Biochemist: The target is a HEAT repeat domain-containing protein from Chloroflexota, possibly just one domain of it: MRDPLEIWLQRLRDPDSATRRQAIRQIELIGDTRALGALASLFALDPDLEIRKLAQSVGKAIYQAAERRRANERLAAPPSDPRLKRS

The starting nanobody, numbered sequentially along its chain, is: QVQLVESGGGLVQSGDSLRLSCTASGRTKKKQIMGWYRQAPGKRRELVADIFSGFNTMYADSVKGRFTISRDNTKDTVYLQMNSLKPEDTAVYYCNAIQLRDFETYWGKGTQVTVSS

In silico complex, binder last:
Amino acid sequence: MRDPLEIWLQRLRDPDSATRRQAIRQIELIGDTRALGALASLFALDPDLEIRKLAQSVGKAIYQAAERRRANERLAAPPSDPRLKRS
Amino acid sequence: QVQLVESGGGLVQSGDSLRLSCTASGRTKKKQIMGWYRQAPGKRRELVADIFSGFNTMYADSVKGRFTISRDNTKDTVYLQMNSLKPEDTAVYYCNAIQLRDFETYWGKGTQVTVSS
Repeated sequence: MRDPLEIWLQRLRDPDSATRRQAIRQIELIGDTRALGALASLFALDPDLEIRKLAQSVGKAIYQAAERRRANERLAAPPSDPRLKRS
Repeated sequence: QVQLVESGGGLVQSGDSLRLSCTASGRTKKKQIMGWYRQAPGKRRELVADIFSGFNTMYADSVKGRFTISRDNTKDTVYLQMNSLKPEDTAVYYCNAIQLRDFETYWGKGTQVTVSS
């Protein structure tokens, strides 16, 4: 069975805007940063303004969630090198 | 304000290679997706390849195995190595940057690649 993300990424190229909208919503539910490039391409190039707005909104949401996960990892990790100083 | 400057385009024969480069300058953000798009006469602009630091690269099916995108994060520069060029690759190639914090996009002016048979 193929990776569900790959299926939805392919559907982002569908000529029907309702199909592209559904694909963006499924990508949002998956929340995988691998989609950020494809969402950026839609924001840059899609002829439908509502698709561009949705791609931007979902891309921001996915990116922000990934940043929260990285911040949590830094708080849980021990200091890596005591010779480095911070101001 | 981000400015993108492409270089490396030209006229080549089928089977040749070219290497494009694009440098972002100005008030760049640390987290951005940079990529290459192309537009052939009479066609819509299409994604060729993009790259995000710490994440996967993506390629158009028509260029997989022939083109390689890479990034020098210390210089905010991306490269597109184009091997085994075909007449179908003839297009204006545009550099693009997406600033991920606000998901804003910037485009270069483009560089012409022409592949003769």

Structural biologist: Every structure and outcome here comes from computation, and none is an experimental measurement.

Biochemist: The binder's R101, in CDR3, only grazes the target's K60 and Y63. Would you expect R101→Q to destabilise the complex?

Structural biologist: No, predicted stability stays about the same. Q101 makes a backbone hydrogen bond to the target's Q64, with no net benefit. The arginine's charge seems dispensable, and the starting design remains the parent for further substitutions.

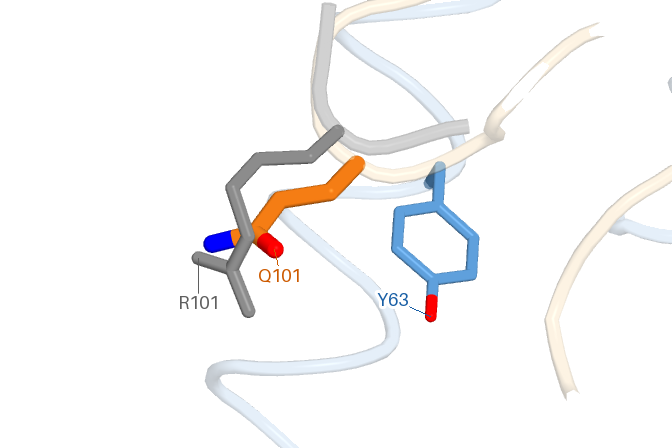
R101→Q beside the target's Y63, with the old side chain gray, the new one orange and target residues blue. The close-ups each come from a single predicted structure, whose polar contacts are dashed; the discussion ignores those that don't recur across predictions.

Biochemist: Next door, D102 brushes the target's Q56 and K60. Where does the D102→G variant stand relative to the parent?

Structural biologist: Level with it in the predictions, so the parent stays. Glycine keeps both light contacts, although the binder's M58 loses its packing on the target's A38. The aspartate apparently supplies no essential charge pairing with K60.

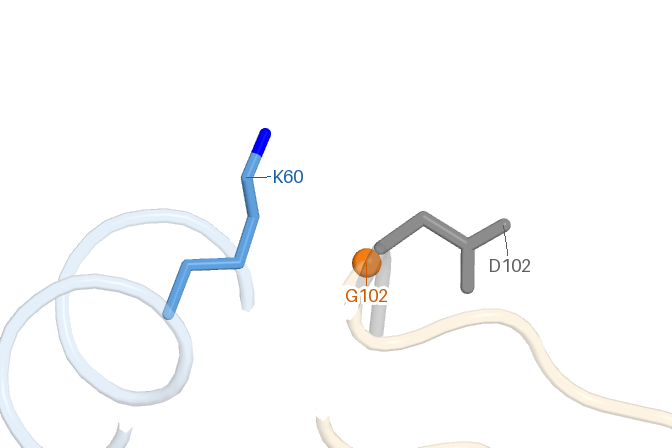
D102→G near the target's K60.

Biochemist: F103, also in CDR3, rests against the target's L39, A40, F43, Q56, G59 and K60, with a backbone hydrogen bond to Q56. If I introduce F103→P, does binding go down?

Structural biologist: Yes, predicted binding drops sharply, and the variant is discarded. The binder has no reliable placement on the target. Proline removes the aromatic ring, lacks a backbone NH and constrains the loop, any of which could undo this anchor.

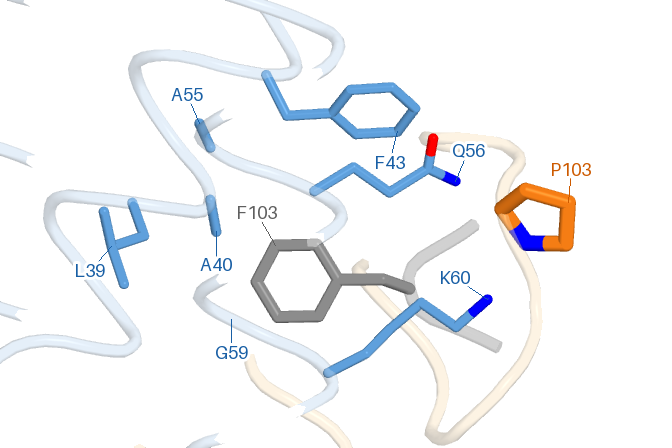
F103→P, overlaid on the parent's pose, with the target's L39, A40, F43, A55, Q56, G59 and K60.

Biochemist: F55 in CDR2 has no consistent contact with the target. Does F55→T make a better or a worse binder?

Structural biologist: Neither; it is predicted to be comparable, and the parent is unchanged. Threonine makes no lasting contact either, so the position probably lies outside the interface.

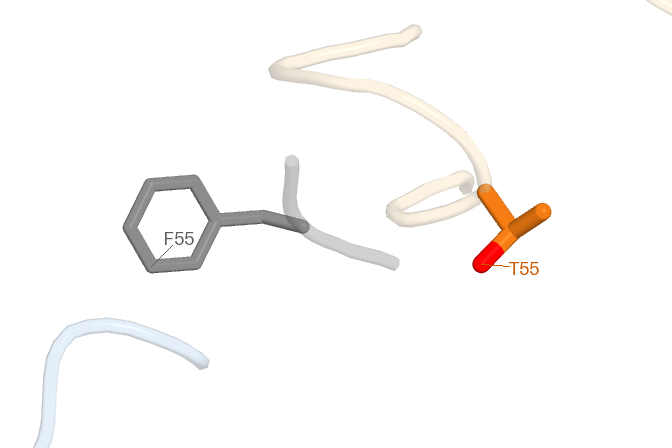
F55→T, with the parent overlaid on the variant's pose and no target residue near enough to show.

Biochemist: Back to F103, lodged among the target's L39, A40, F43, Q56, G59 and K60. Were the binder to carry F103→W, how would it fare?

Structural biologist: Far better, by prediction, and this variant becomes the parent. Tryptophan keeps that packing and also reaches L36, though the backbone hydrogen bond to Q56 is not seen. Elsewhere, the binder's I33 gains packing on the target's A40, L47 on S41, and M58 on G37. The larger indole probably fills the space between the target's helices more completely, with the tiny G59 leaving room for a broad ring.

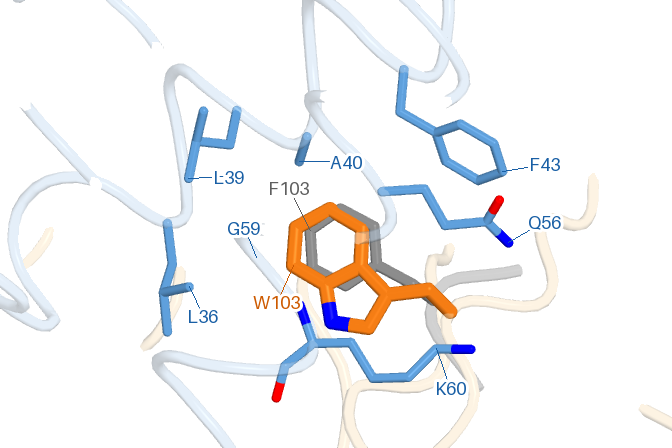
F103→W among the target's L36, L39, A40, F43, Q56, G59 and K60.

Biochemist: N96, at the base of CDR3, makes no stable contact with the target. Would you expect N96→W to destabilise the complex?

Structural biologist: Yes, it is likely destabilised, so we keep N96. Tryptophan packs against the target's A40 and A44, and the binder's Y37 gains a hydrogen bond to S41. But Y37 loses its packing on A44, I33 on A40, and L47 on S41. The ring may be wedging apart surfaces that already fit, making its new contacts a poor trade.

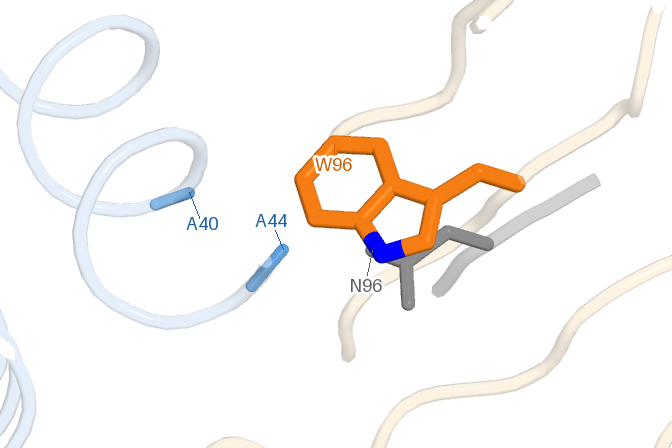
N96→W against the target's A40 and A44.

Biochemist: With asparagine there making no regular contact, where does N96→Q stand relative to the parent?

Structural biologist: Behind it in predicted binding, so it is also set aside. Glutamine just reaches the target's A44, while the binder's I33 loses its packing on A40 and I98 on F43. Even an extra methylene may disturb the neighbours.

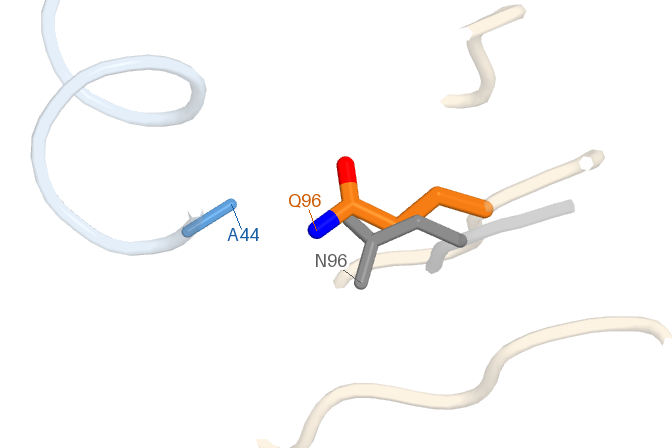
N96→Q near the target's A44.

Biochemist: K30 in CDR1 has no persistent contact with the target. If I reverse its charge with K30→E, does binding go down?

Structural biologist: No, predicted binding holds steady, and the parent stands. Glutamate stays clear of the target too, which probably explains why the charge matters so little.

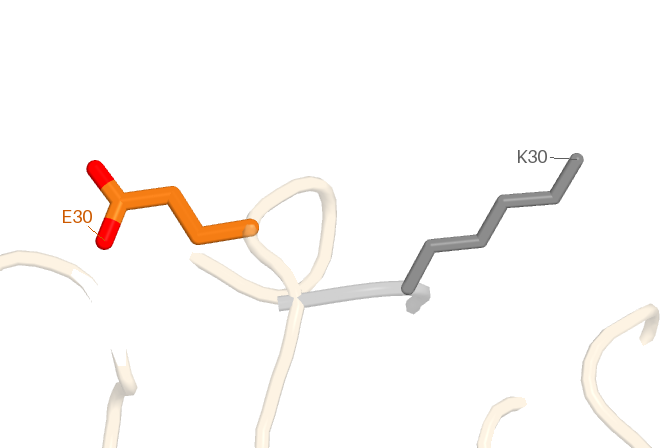
K30→E, with the parent overlaid on the variant's pose and no target residue within drawing range.

Biochemist: D102 still sits lightly against the target's Q56 and K60. Does D102→Q make a better or a worse binder?

Structural biologist: A worse one, as modelled, so D102 stays. Glutamine has the same glancing contacts, and the binder's L47 comes away from the target's S41. The contacts don't really explain the decline. Nor is lost charge a sufficient answer, since glycine is tolerated here, albeit in the earlier parent.

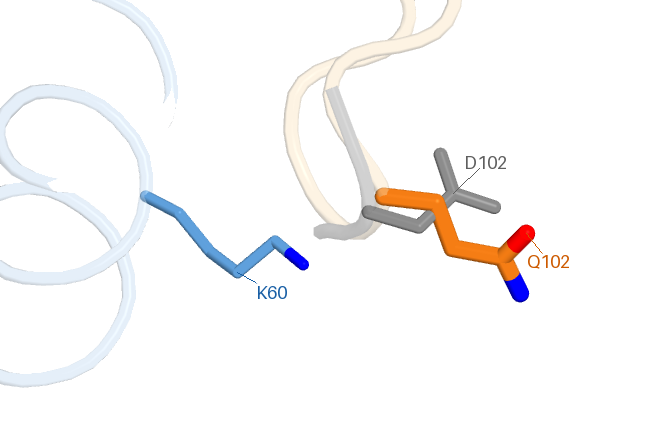
D102→Q near the target's K60.

Biochemist: D50 in CDR2 lies against the target's G37. Were the binder to carry D50→F, how would it fare?

Structural biologist: Likely on par with the parent, which we retain. Phenylalanine also packs on G37, but the binder's M58 loses G37 and A38, and L47 loses S41. Any benefit from a more hydrophobic side chain may be cancelled by that lost packing.

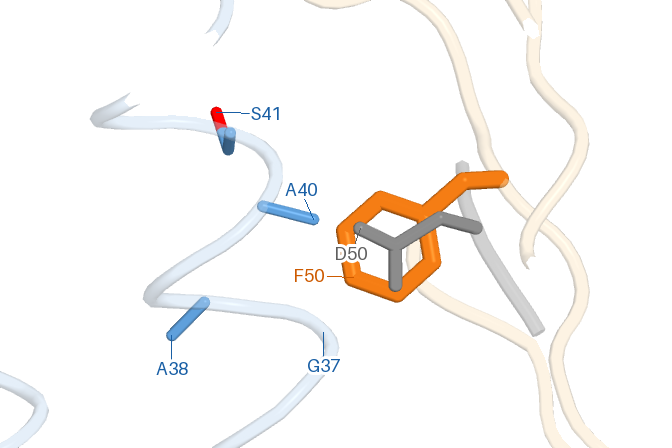
D50→F beside the target's G37, A38, A40 and S41.

Biochemist: Return to N96, which has no dependable target contact. Would you expect N96→D to destabilise the complex?

Structural biologist: Yes, the predicted destabilisation is large, and we keep asparagine. Aspartate grazes the target's A44, and the binder's I98 loses its packing on F43. Aspartate is about the size of asparagine, so bulk cannot explain every result here. My inference is that this is a tight, sheltered spot where extra size is costly and a negative charge costlier still.

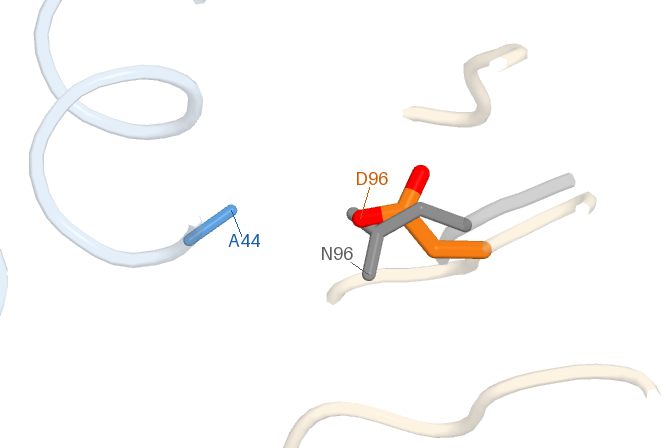
N96→D near the target's A44.

Biochemist: In the current parent, T105 in CDR3 only skims the target's F43. Where does the T105→M variant stand?

Structural biologist: Ahead in the predictions, and it becomes the new parent. Methionine packs against both F43 and A44. The binder's W103 gains a hydrogen bond to the backbone of the target's G59, while D50 loses its packing on G37. A longer, flexible, nonpolar side chain probably covers a hydrophobic patch that threonine can hardly reach.

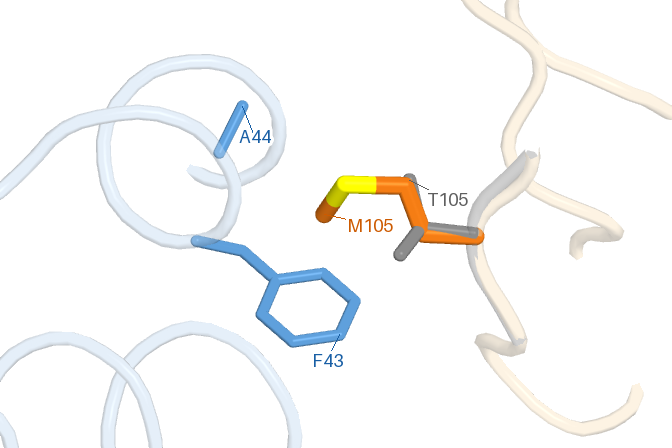
T105→M against the target's F43 and A44.

Biochemist: F52 in CDR2 leans on the target's L36. If I introduce F52→Q, does binding go down?

Structural biologist: No, it is expected to hold steady, and the parent stays. Glutamine makes only light contact with the target's T33, L36 and G37, while the binder's R101 gains a backbone hydrogen bond to Q64. The ring's packing on L36 appears replaceable.

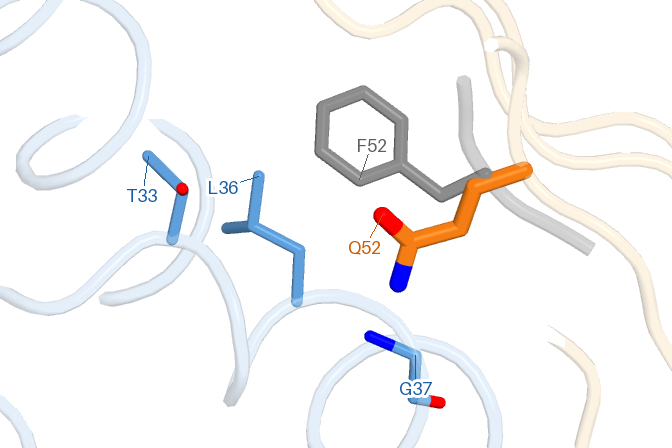
F52→Q near the target's T33, L36 and G37.

Biochemist: M58, also in CDR2, covers the target's G37 and A38. Does M58→T make a better or a worse binder?

Structural biologist: Neither; predicted binding is comparable, so we stay with M58. The shorter threonine has no sustained contact with the target, suggesting that the methionine's packing contributes little.

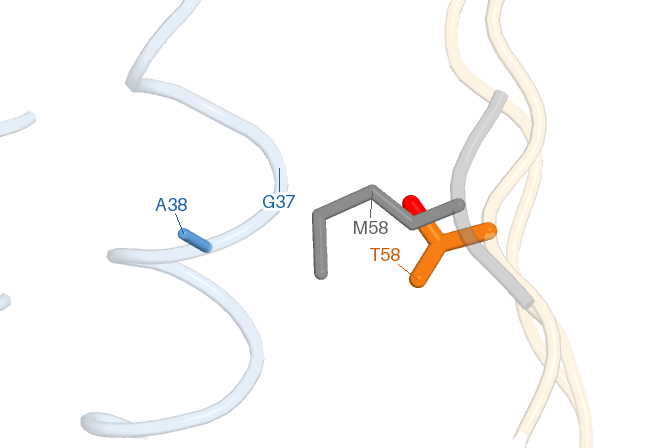
M58→T near the target's G37 and A38.

Biochemist: W103 now packs against the target's L36, L39, A40, F43, Q56, G59 and K60, with a backbone hydrogen bond to Q56 and another bond to the backbone of G59. Were the binder to carry W103→Q, how would it fare?

Structural biologist: Likely far worse than the parent, so W103 stays. No convincing bound arrangement emerges. Glutamine can donate hydrogen bonds and has an ordinary backbone, but lacks a broad nonpolar surface. Together with the proline result, that suggests aromatic packing is what holds this site.

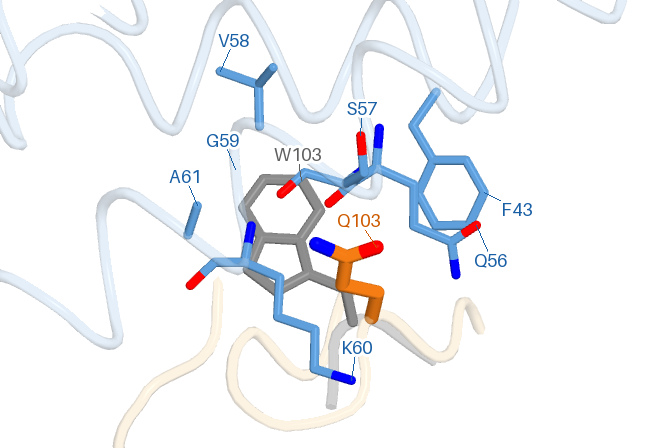
W103→Q, overlaid on the parent's pose, with the target's F43, Q56, S57, V58, G59, K60 and A61.

Biochemist: The binder's F52 rests on the target's L36. Would you expect F52→Y to destabilise the complex?

Structural biologist: No, stability likely stays the same, and the parent is retained. Tyrosine keeps the L36 packing. The binder's D50 regains contact with the target's G37, and D61 forms a salt bridge with R13, without a clear gain. As with glutamine, the position seems tolerant.

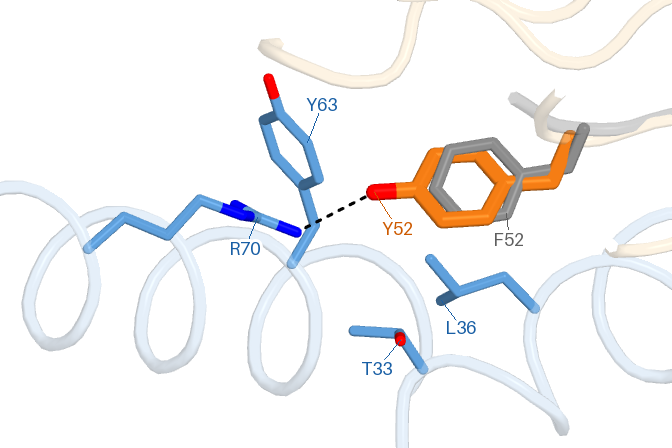
F52→Y with the target's T33, L36, Y63 and R70.

Biochemist: Which design comes out best overall?

Structural biologist: The one carrying F103→W and T105→M. It is predicted to bind far better than the starting nanobody, and its interface is modelled with confidence. Its sequence is: QVQLVESGGGLVQSGDSLRLSCTASGRTKKKQIMGWYRQAPGKRRELVADIFSGFNTMYADSVKGRFTISRDNTKDTVYLQMNSLKPEDTAVYYCNAIQLRDWEMYWGKGTQVTVSS

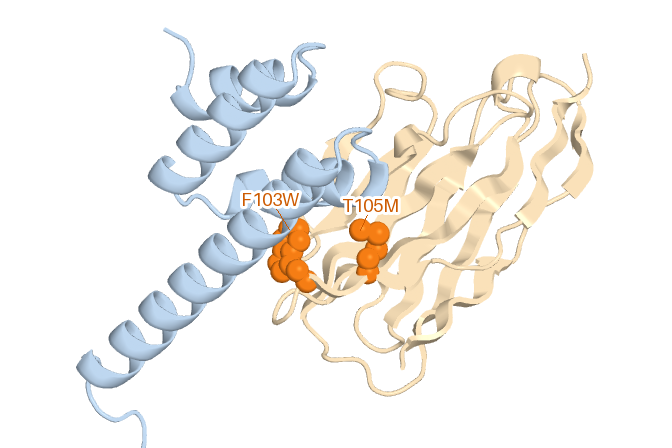
The whole final complex, with the target pale blue, the binder pale orange and the side chains that differ from the start as orange spheres.

Biochemist: So what does this target want from a binder?

Structural biologist: The predictions favor nonpolar coverage of its helical face, led by CDR3. Above all, they favor a large aromatic at binder position 103, tryptophan over phenylalanine, set between the target's L36–F43 and Q56–K60 stretches. At 105 they favor a longer hydrophobic side chain, such as methionine, over the target's F43 and A44.

Around that core, the binder's I33 meets L36 and A40, I98 meets A40 and F43, and K31 and L100 meet Y63. Framework residues Y37, R45 and W107 cover the A44–L45 patch. These supporting positions are never varied, so their preferences are unknown. Binder positions 30, 50, 52, 55, 58 and 101 tolerate the substitutions tried, with no predicted gain.

The predictions argue against proline or glutamine at 103, and against glutamine at 102. They also favor keeping the small, neutral N96, avoiding extra bulk and especially negative charge there, even though asparagine itself makes no steady contact with the target.